# Designing a nanobody against a HIRAN domain-containing protein

The target is a HIRAN domain-containing protein from Micrococcales.

Target sequence: MTTRTRVKGSAYAVSDAERARYGGREHLLIAEPDNEADPSAVAAYGKGHRVGYLSTARAASLAPLLAQLPGDAFRVTGSSTTSSTIVLWVDVPKVEPLRRFVRSSA

Starting nanobody, numbered sequentially along the chain: QVQLQESGGGLVQAGGSLRLSCAASGTTSNIPFRGWYRQAPGKERELVAGIYAGDELDYADSVKSRFTISRDNAKNTVYLQMNSLKPEDTAVYYCAAHLRGRRDKEYWGQGTQVTVSS

A model of the two together, with the target as the first chain:
């Protein structure tokens, strides 16, 4: 079970051209525990390039659970919408189903 | 402060194989992504294959099942095994390392030519 969430990143010098070039149907979510500004930060990558971040609230709820899964990256489906700018979206697991999955996979 | 050196390119007939290597020197920690991109004449550079921290892999649709990326951490080297090569794989192949930071830093090799003849 997933929920669609916005990849935030307009303030991180990710241009519309970069979002168009590197955004797509799949993205990797990578936690950044060494991020000095926010140790719960979760970055989104497309085609090897960082295309933004999950919101602070979404990242805070997901990062601890993702850290309990094998591996450092989590593959998600993605999409984009275009109006005055390009917005990237990712389908992230809902917190409660993920918590149950992590517990049952221990 | 990362230096990347590609090797293994060359001329090969269609259906053949090549193995590219990308040796990294300098600071090699904190690299969330290493990969191979290619650029054919008149085309934009495209991702071919990448390996993320934690060993998640990413491939372009056009090379899936034919190309395999791998790495040897002891040698700080990333490899691209290219099988069943086609003329459309002809390009300059670049290895890349993307480092984490407030702004991402990209390091690129000088490129190695791969030419696939029919």
């Amino acid at each position: 079970m997933t929920t669609r969430t916005r990849v935030k990143g307009s303030a991180y010098a990710v241009s519309d051209a970069e979002r168009a070039r590197y955004g797509g149907r799949e993205h990797l979510l990578i936690a950044e525990p060494d991020n000095e500004a926010d140790p719960s930060a979760v970055a989104a990558y497309g085609k090897g390039h960082r295309v933004g971040y999950l919101s602070t609230a979404r990242a805070a709820s997901l990062a601890p659970l993702l850290a309990q899964l094998p591996g450092d990256a989590f593959r998600v489906t993605g999409s984009s919408t275009t109006s005055s700018t390009i917005v990237l979206w990712v389908d992230v697991p809902k917190v409660e189903p993920l918590r149950r999955f992590v517990r049952s996979s221990a | 402060q990362v230096q990347l050196q590609e090797s293994g390119g060359g001329l090969v007939q269609a259906g053949g194989s090549l193995r590219l290597s990308c040796a990294a020197s300098g600071t090699t920690s904190n690299i969330p992504f290493r990969g191979w991109y290619r650029q054919a004449p008149g085309k934009e550079r495209e991702l071919v294959a990448g390996i993320y921290a934690g060993d998640e892999l990413d491939y372009a649709d056009s090379v899936k099942s034919r190309f395999t990326i791998s790495r040897d951490n002891a040698k700080n080297t990333v490899y691209l095994q290219m099988n069943s090569l086609k003329p459309e794989d002809t390009a300059v192949y670049y290895c890349a390392a993307h480092l984490r930071g407030r702004r991402d830093k990209e390091y690129w090799g000088q490129g190695t030519q791969v030419t696939v003849s029919s």

Every structure and outcome here comes from a structural model, so the effects are plausible predictions that have not been measured.

## The loops facing target Gly48 and Arg50

With the starting nanobody as the reference, what does H98P/R103K/D104G do to CDR3 in round 1? It ranks lower. In the reference, binder His98 hydrogen-bonds to the target's Gly48 backbone and rests on His49, while binder Asp104 forms a salt bridge with target Arg50, which binder Arg103 only grazes. Proline and glycine cannot supply those side-chain bonds, a possible cause, though the variant has no reliable pose to inspect.

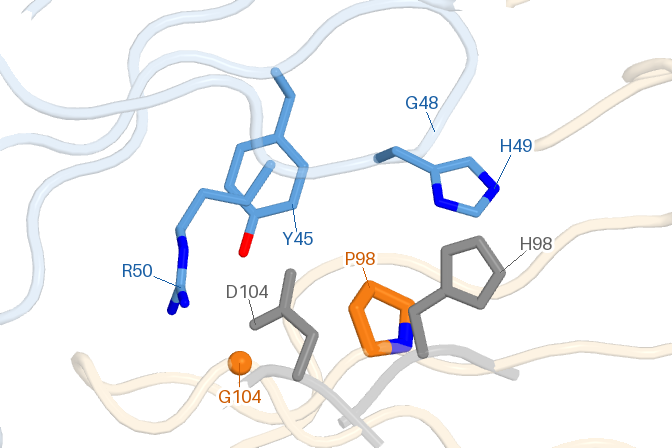
H98P and D104G near target Gly48, His49 and Arg50, with old side chains gray, new ones orange and target residues blue. Throughout, dashed lines are the polar contacts of just the one model drawn; only those that persist from model to model count as bonds in the text.

How does Y52F/G101N fare in round 2? It underperforms in silico. Binder Tyr52, in CDR2, lies against target Leu28, Ile30, Tyr45 and Gly48 and hydrogen-bonds to the Gly48 backbone. Phenylalanine keeps the ring but lacks the hydroxyl. Asparagine might also strain CDR3 where the Gly101 backbone bonds to target Arg50. The pose is uncertain, leaving both explanations open.

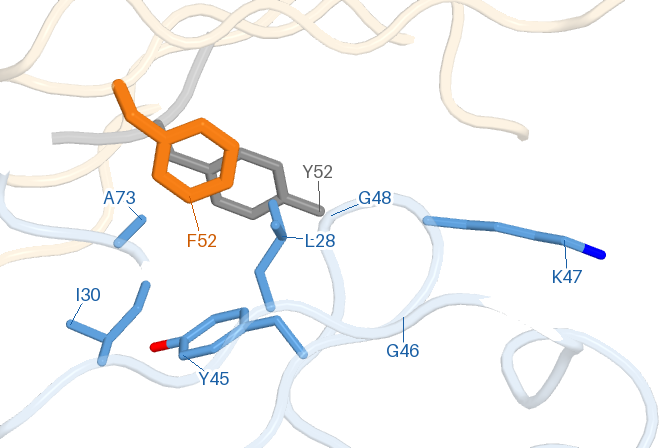
Y52F beside target Leu28, Ile30, Tyr45 and Gly48.

Round 3 brings F33W/G54D/R103I: what follows? The edits are predicted to weaken binding, and the model cannot place the variant securely. Binder Phe33, in CDR1, sits on target Gly48, where tryptophan may be too large. Binder Gly54 and Arg103 make only glancing contacts, although aspartate at 54 could be repelled by nearby target Asp72.

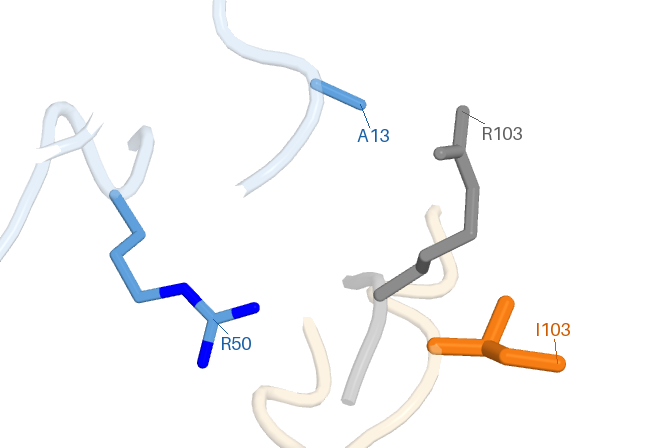
R103I near target Ala13 and Arg50, with the variant laid onto the reference pose.

What happens with G54L/D58P/H98N in round 4? The combination is computed to be unfavorable, with no dependable pose. Binder Gly54 and Asp58 only brush the target, but replacing them adds bulk and backbone rigidity to CDR2. Asparagine at 98 can hydrogen-bond, yet offers less surface than histidine for covering target His49.

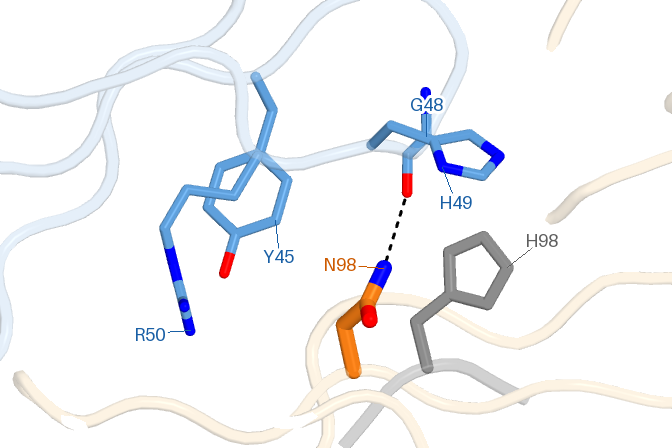
H98N beside target Tyr45, Gly48 and His49.

## The surface around target Leu28, Tyr45 and Arg75

Where does E56I/H98G land in round 5? Below the reference. Binder Glu56 both leans on target Leu28 and pairs with Arg75. Isoleucine could suit the leucine but offers the arginine no polar partner, and glycine removes the side chain at 98 altogether. These are inferences, since the docking is unresolved.

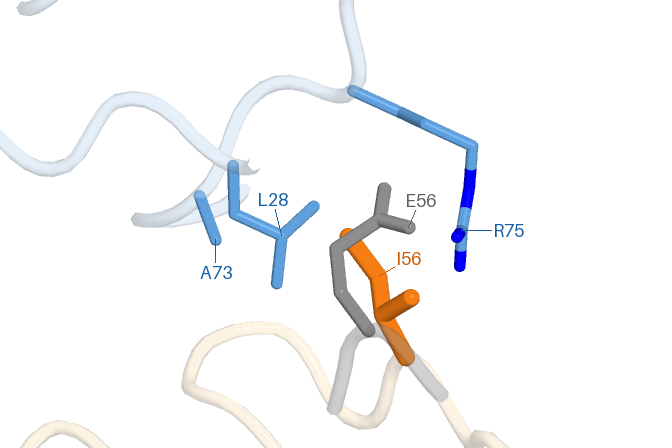
E56I near target Leu28, Ala73 and Arg75.

Does G54D/L57I/R100L help or hurt in round 6? It is expected to hurt. Binder Leu57 bonds to target Arg75 through its backbone, which isoleucine retains, and binder Arg100 only skims target Glu32. The edits make the nanobody more negative near acidic target residues, but without a trustworthy pose the contacts do not settle the cause.

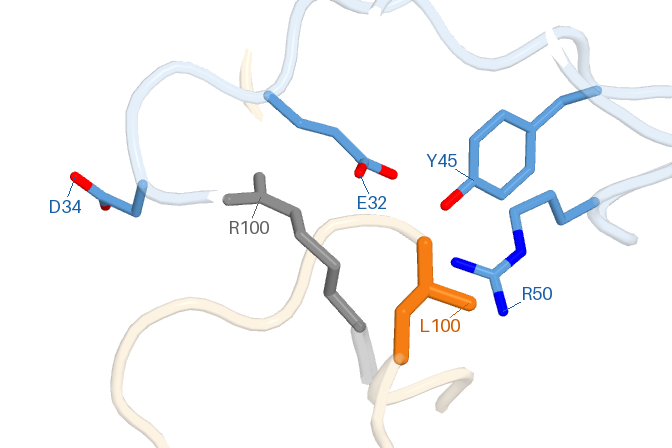
R100L near target Glu32 and Asp34, with the variant laid onto the reference pose.

And P32L/F33L/H98N in round 7? This variant also underperforms in silico and finds no convincing placement. Binder Pro32 rests on target Tyr45, and Phe33 on Gly48. Leucines keep both positions nonpolar but change their shape, perhaps spoiling a close fit as His98 is lost too.

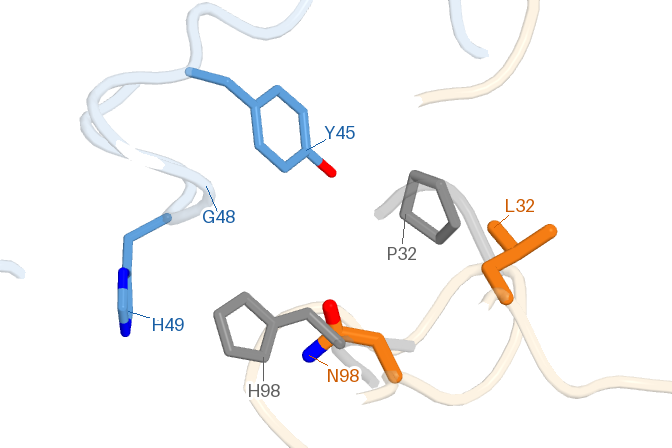
H98N and P32L near target Tyr45, Gly48 and His49, with the variant laid onto the reference pose.

What does CDR2 make of Y52M/L57Y/D58N in round 8? The result ranks lower, again with an uncertain pose. Methionine lacks the flat ring and hydroxyl that binder Tyr52 presents around target Gly48. Tyrosine enlarges position 57, and asparagine removes a negative charge near target Lys47 and Arg75. Any of these could contribute.

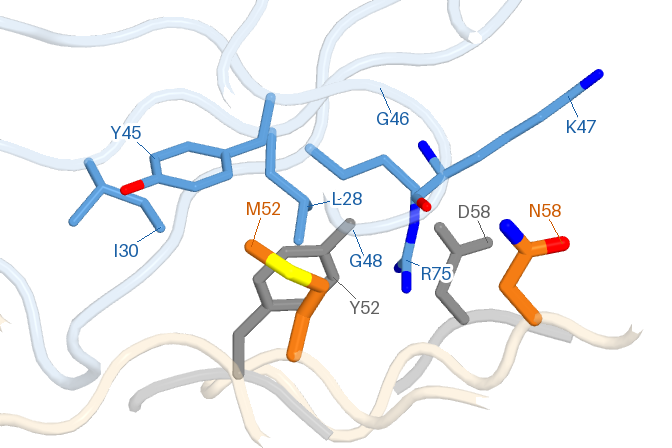
Y52M and D58N near target Leu28, Gly48 and Arg75.

How does A53I/E56Q compare in round 9? It is predicted to strengthen binding greatly and becomes the reference. Binder Ala53 hardly reached the target, whereas isoleucine settles against Ile30 and Asp72. Binder Gln56 gives up the salt bridge to target Arg75 but keeps Leu28 and adds Ala73. Fuller coverage of this largely nonpolar patch plausibly explains the gain, though neither edit is tested alone.

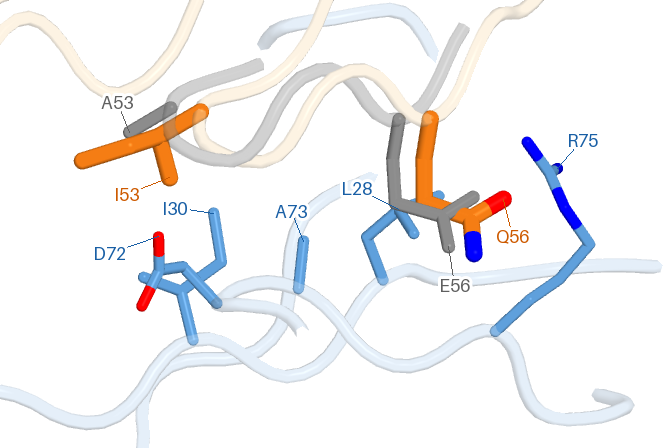
E56Q and A53I beside target Leu28, Ile30, Asp72, Ala73 and Arg75.

## CDR3 and the target's Tyr45–Arg50 stretch

What comes of G54N/R102P/R103K in round 10? It ranks far lower. Binder Asn54 reaches target Leu28, Pro70 and Ala73, and binder Pro102 touches Asn35 and bonds to Arg50 through its backbone. Lys103 stays marginal. However, binder Ile53 trades target Ile30 and Asp72 for Gly71, and framework Arg45 loses its backbone bond to target Arg21. The new contacts may come at the expense of more useful ones.

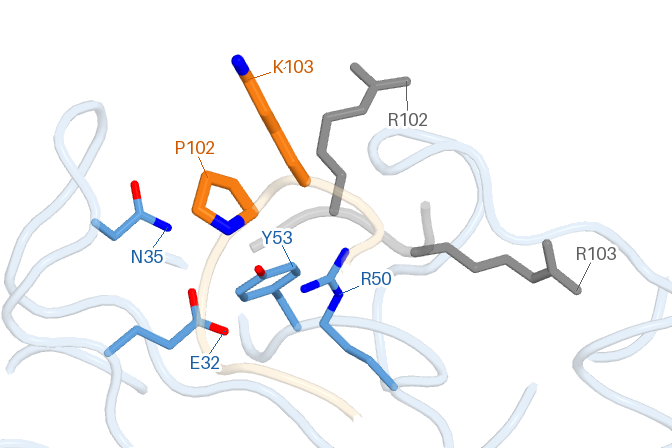
R102P and R103K near target Glu32, Asn35 and Arg50, with the old binder laid onto the new pose.

Round 11 tries H98Q/R102V/R103K, with what result? It outperforms the reference in silico and replaces it. Binder His98 was by now resting on target Tyr45, and glutamine does the same. Val102 grazes target Tyr12 and Arg50 as arginine did, Lys103 has no lasting contact, and binder Glu106 loses its bond to target His49. The contacts do not explain the gain, though less positive charge near Arg50 might help.

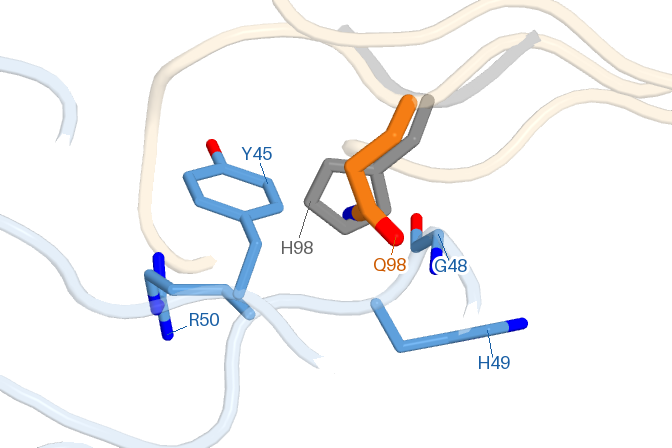
H98Q beside target Tyr45, Gly48 and His49.

How does R34I/G54N/Q98N turn out in round 12? It is computed to be unfavorable. Binder position 34 stays clear of the target. Asn98 exchanges packing on target Tyr45 for a hydrogen bond to the Gly48 backbone. Binder Asn54 again covers target Leu28, Pro70 and Ala73, while neighboring Gln56 shifts from Leu28 and Ala73 to Arg75. Contacts seem to be traded more than added.

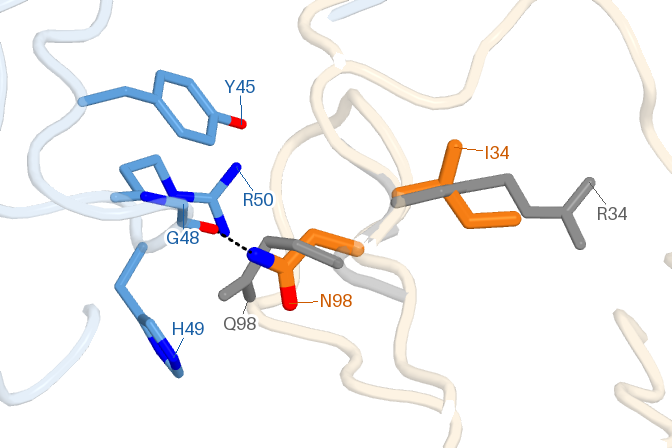
Q98N and R34I, with target Tyr45, Gly48 and His49.

What is the effect of P32A/Q98L in round 13? The pair ranks higher and is carried forward. Binder Ala32 keeps proline's contact with target Tyr45, while Leu98 moves onto Gly48 and His49. Binder Arg100 gains target Ile30, although Asp58 loses a salt bridge it had formed with target Arg75. The result suggests that position 98 can rely on packing without a side-chain hydrogen bond.

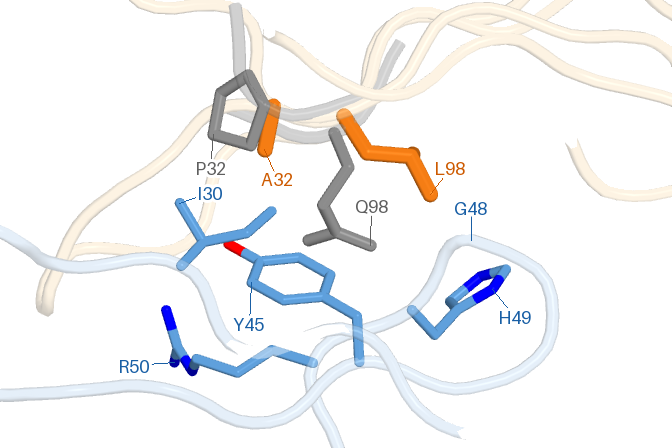
Q98L and P32A near target Tyr45, Gly48 and His49.

How does the interface take F33E/L98D/E106V in round 14? A large loss of binding is predicted, with no reliable pose. Binder Phe33 and Leu98 both cover target Gly48, and carboxylates there would probably be costly to strip of water. Binder Glu106 was only brushing target His49, making it a less obvious cause.

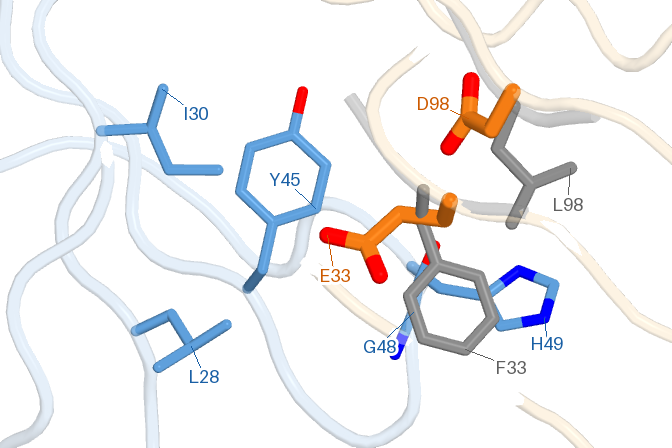
L98D and F33E near target Tyr45, Gly48 and His49.

What about F33S/L57Y/D104V in round 15? It underperforms badly in silico, and its placement is unresolved. Serine removes the binder ring covering target Gly48, and valine cannot reproduce Asp104's salt bridge to target Arg50. Tyrosine also adds bulk where the binder's backbone meets target Arg75. Their separate costs are unknown.

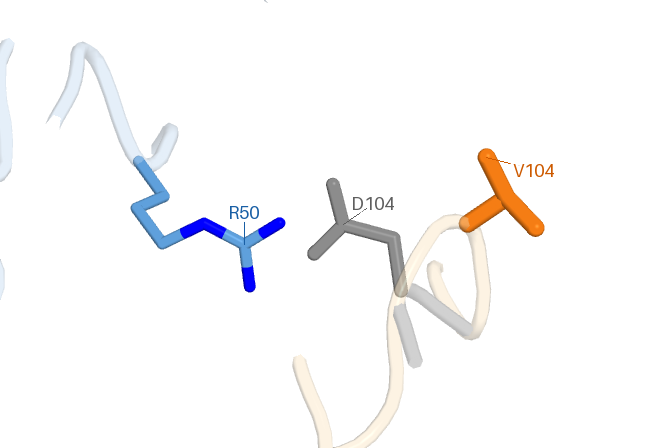
D104V beside target Arg50, with the variant laid onto the reference pose.

Where does F33W/D58P/G101A rank in round 16? Far below the reference, without a credible pose. Tryptophan again enlarges the group over target Gly48, and proline restricts CDR2. Binder Gly101 makes backbone hydrogen bonds to target Glu32 and Arg50, which may require a conformation that alanine adopts less readily.

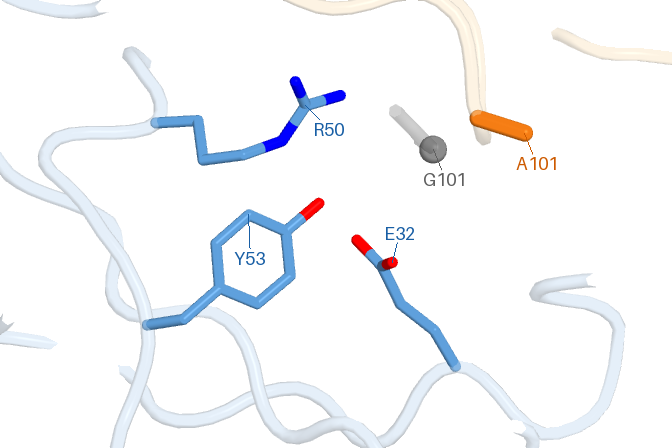
G101A near target Glu32 and Arg50.

## CDR2 and the target's arginines

What does G54N/Q56D/K105D do in round 17? It is expected to help and becomes the reference. Binder Asp56 turns glutamine's hydrogen bond with target Arg75 into a salt bridge and stays on Leu28. Binder Asp105 pairs with target Arg50, where lysine made no steady contact. Salt bridges also form from binder Asp58 to Arg75 and from binder Arg100 to target Asp72. Asn54 covers target Leu28 and Ala73, but it appeared in two lower-ranked variants, so charge matching is the more plausible explanation.

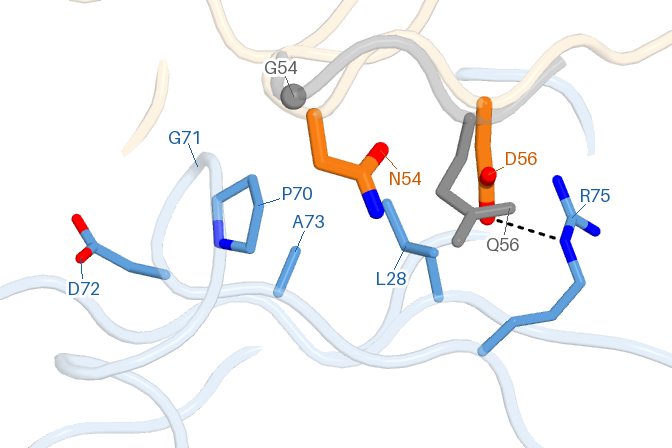
Q56D and G54N beside target Leu28, Ala73 and Arg75.

How do the conservative edits F33Y/I53L/L99I fare in round 18? They are computed to be strongly unfavorable. Binder Tyr33 keeps target Gly48 and adds Lys47, but Leu53 loses target Ile30, and Ile99 loses the backbone bond to target Tyr45. Binder Tyr37 and Leu57 also lose their bonds to target Lys47 and Arg75. Small changes of shape appear to unsettle much of the interface.

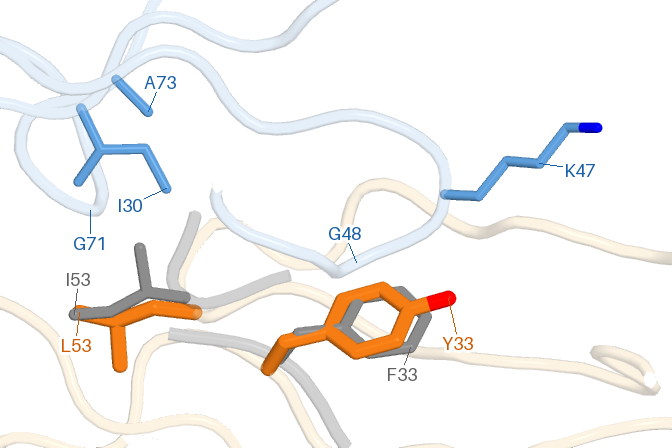
F33Y and I53L near target Ile30, Lys47, Gly48 and Gly71.

What results from A32G/D58F/L99I in round 19? It ranks much lower. Binder Gly32 and Ile99 both lose hold of target Tyr45, and Phe58 swaps a salt bridge with target Arg75 for packing on Lys47. The bonds from binder Tyr37 and Leu57 disappear as in round 18. The shared L99I edit is therefore a suspect, though it is never isolated.

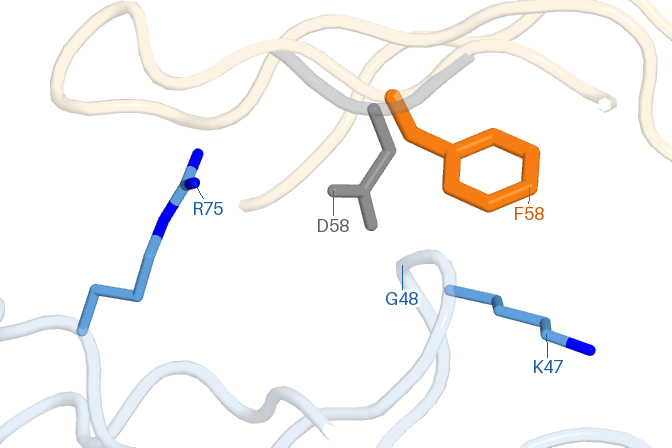
D58F near target Lys47, Gly48 and Arg75.

## What this target wants from a binder

The best design comes from round 17 and carries P32A/A53I/G54N/E56D/H98L/R102V/R103K/K105D relative to the start. It ranks far higher than the starting nanobody, and its interface is predicted with confidence.

Final sequence: QVQLQESGGGLVQAGGSLRLSCAASGTTSNIAFRGWYRQAPGKERELVAGIYINDDLDYADSVKSRFTISRDNAKNTVYLQMNSLKPEDTAVYYCAALLRGVKDDEYWGQGTQVTVSS

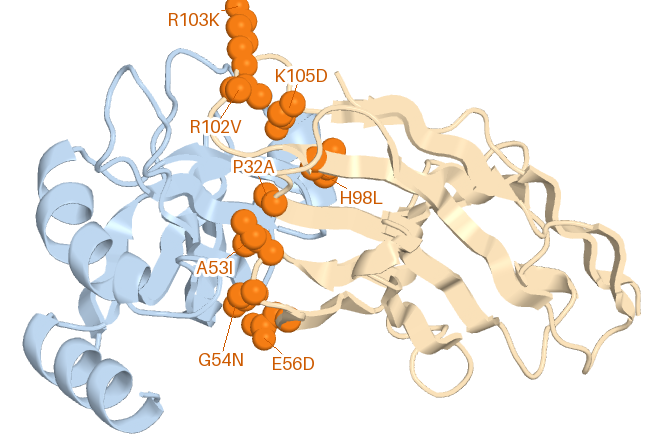
The final complex, with the target pale blue, the binder pale orange and side chains that differ from the start as orange spheres.

The predictions favor close packing over the target's Tyr45, Gly48 and His49. The binder supplies a small side chain with Ala32, a ring with Phe33 and a medium-sized uncharged group with Leu98. Binder Tyr52 and framework Tyr37 combine packing with hydrogen bonds. Alongside, Ile53 suits target Ile30, and Asn54 is accommodated over Leu28 and Ala73.

Around this center, the predictions favor complementary charges: binder Asp56 and Asp58 for target Arg75, Asp105 for target Arg50, Arg100 for target Asp72, and framework Glu44 for target Arg21. They also favor preserving the backbone bonds from binder Leu57 to Arg75, from Leu99 to Tyr45, and from positions 101–103 to Glu32 and Arg50.

The modelled results argue against replacing binder Phe33, Tyr52, Leu57 or Gly101, against isoleucine at 99 or leucine at 53, and against proline, glycine, asparagine or aspartate at 98. Removing the acid at 58 or 104 also accompanies lower rankings. Because every round combines edits, these preferences are inferred from patterns, and extra contacts seem worthwhile only when the existing fit largely survives.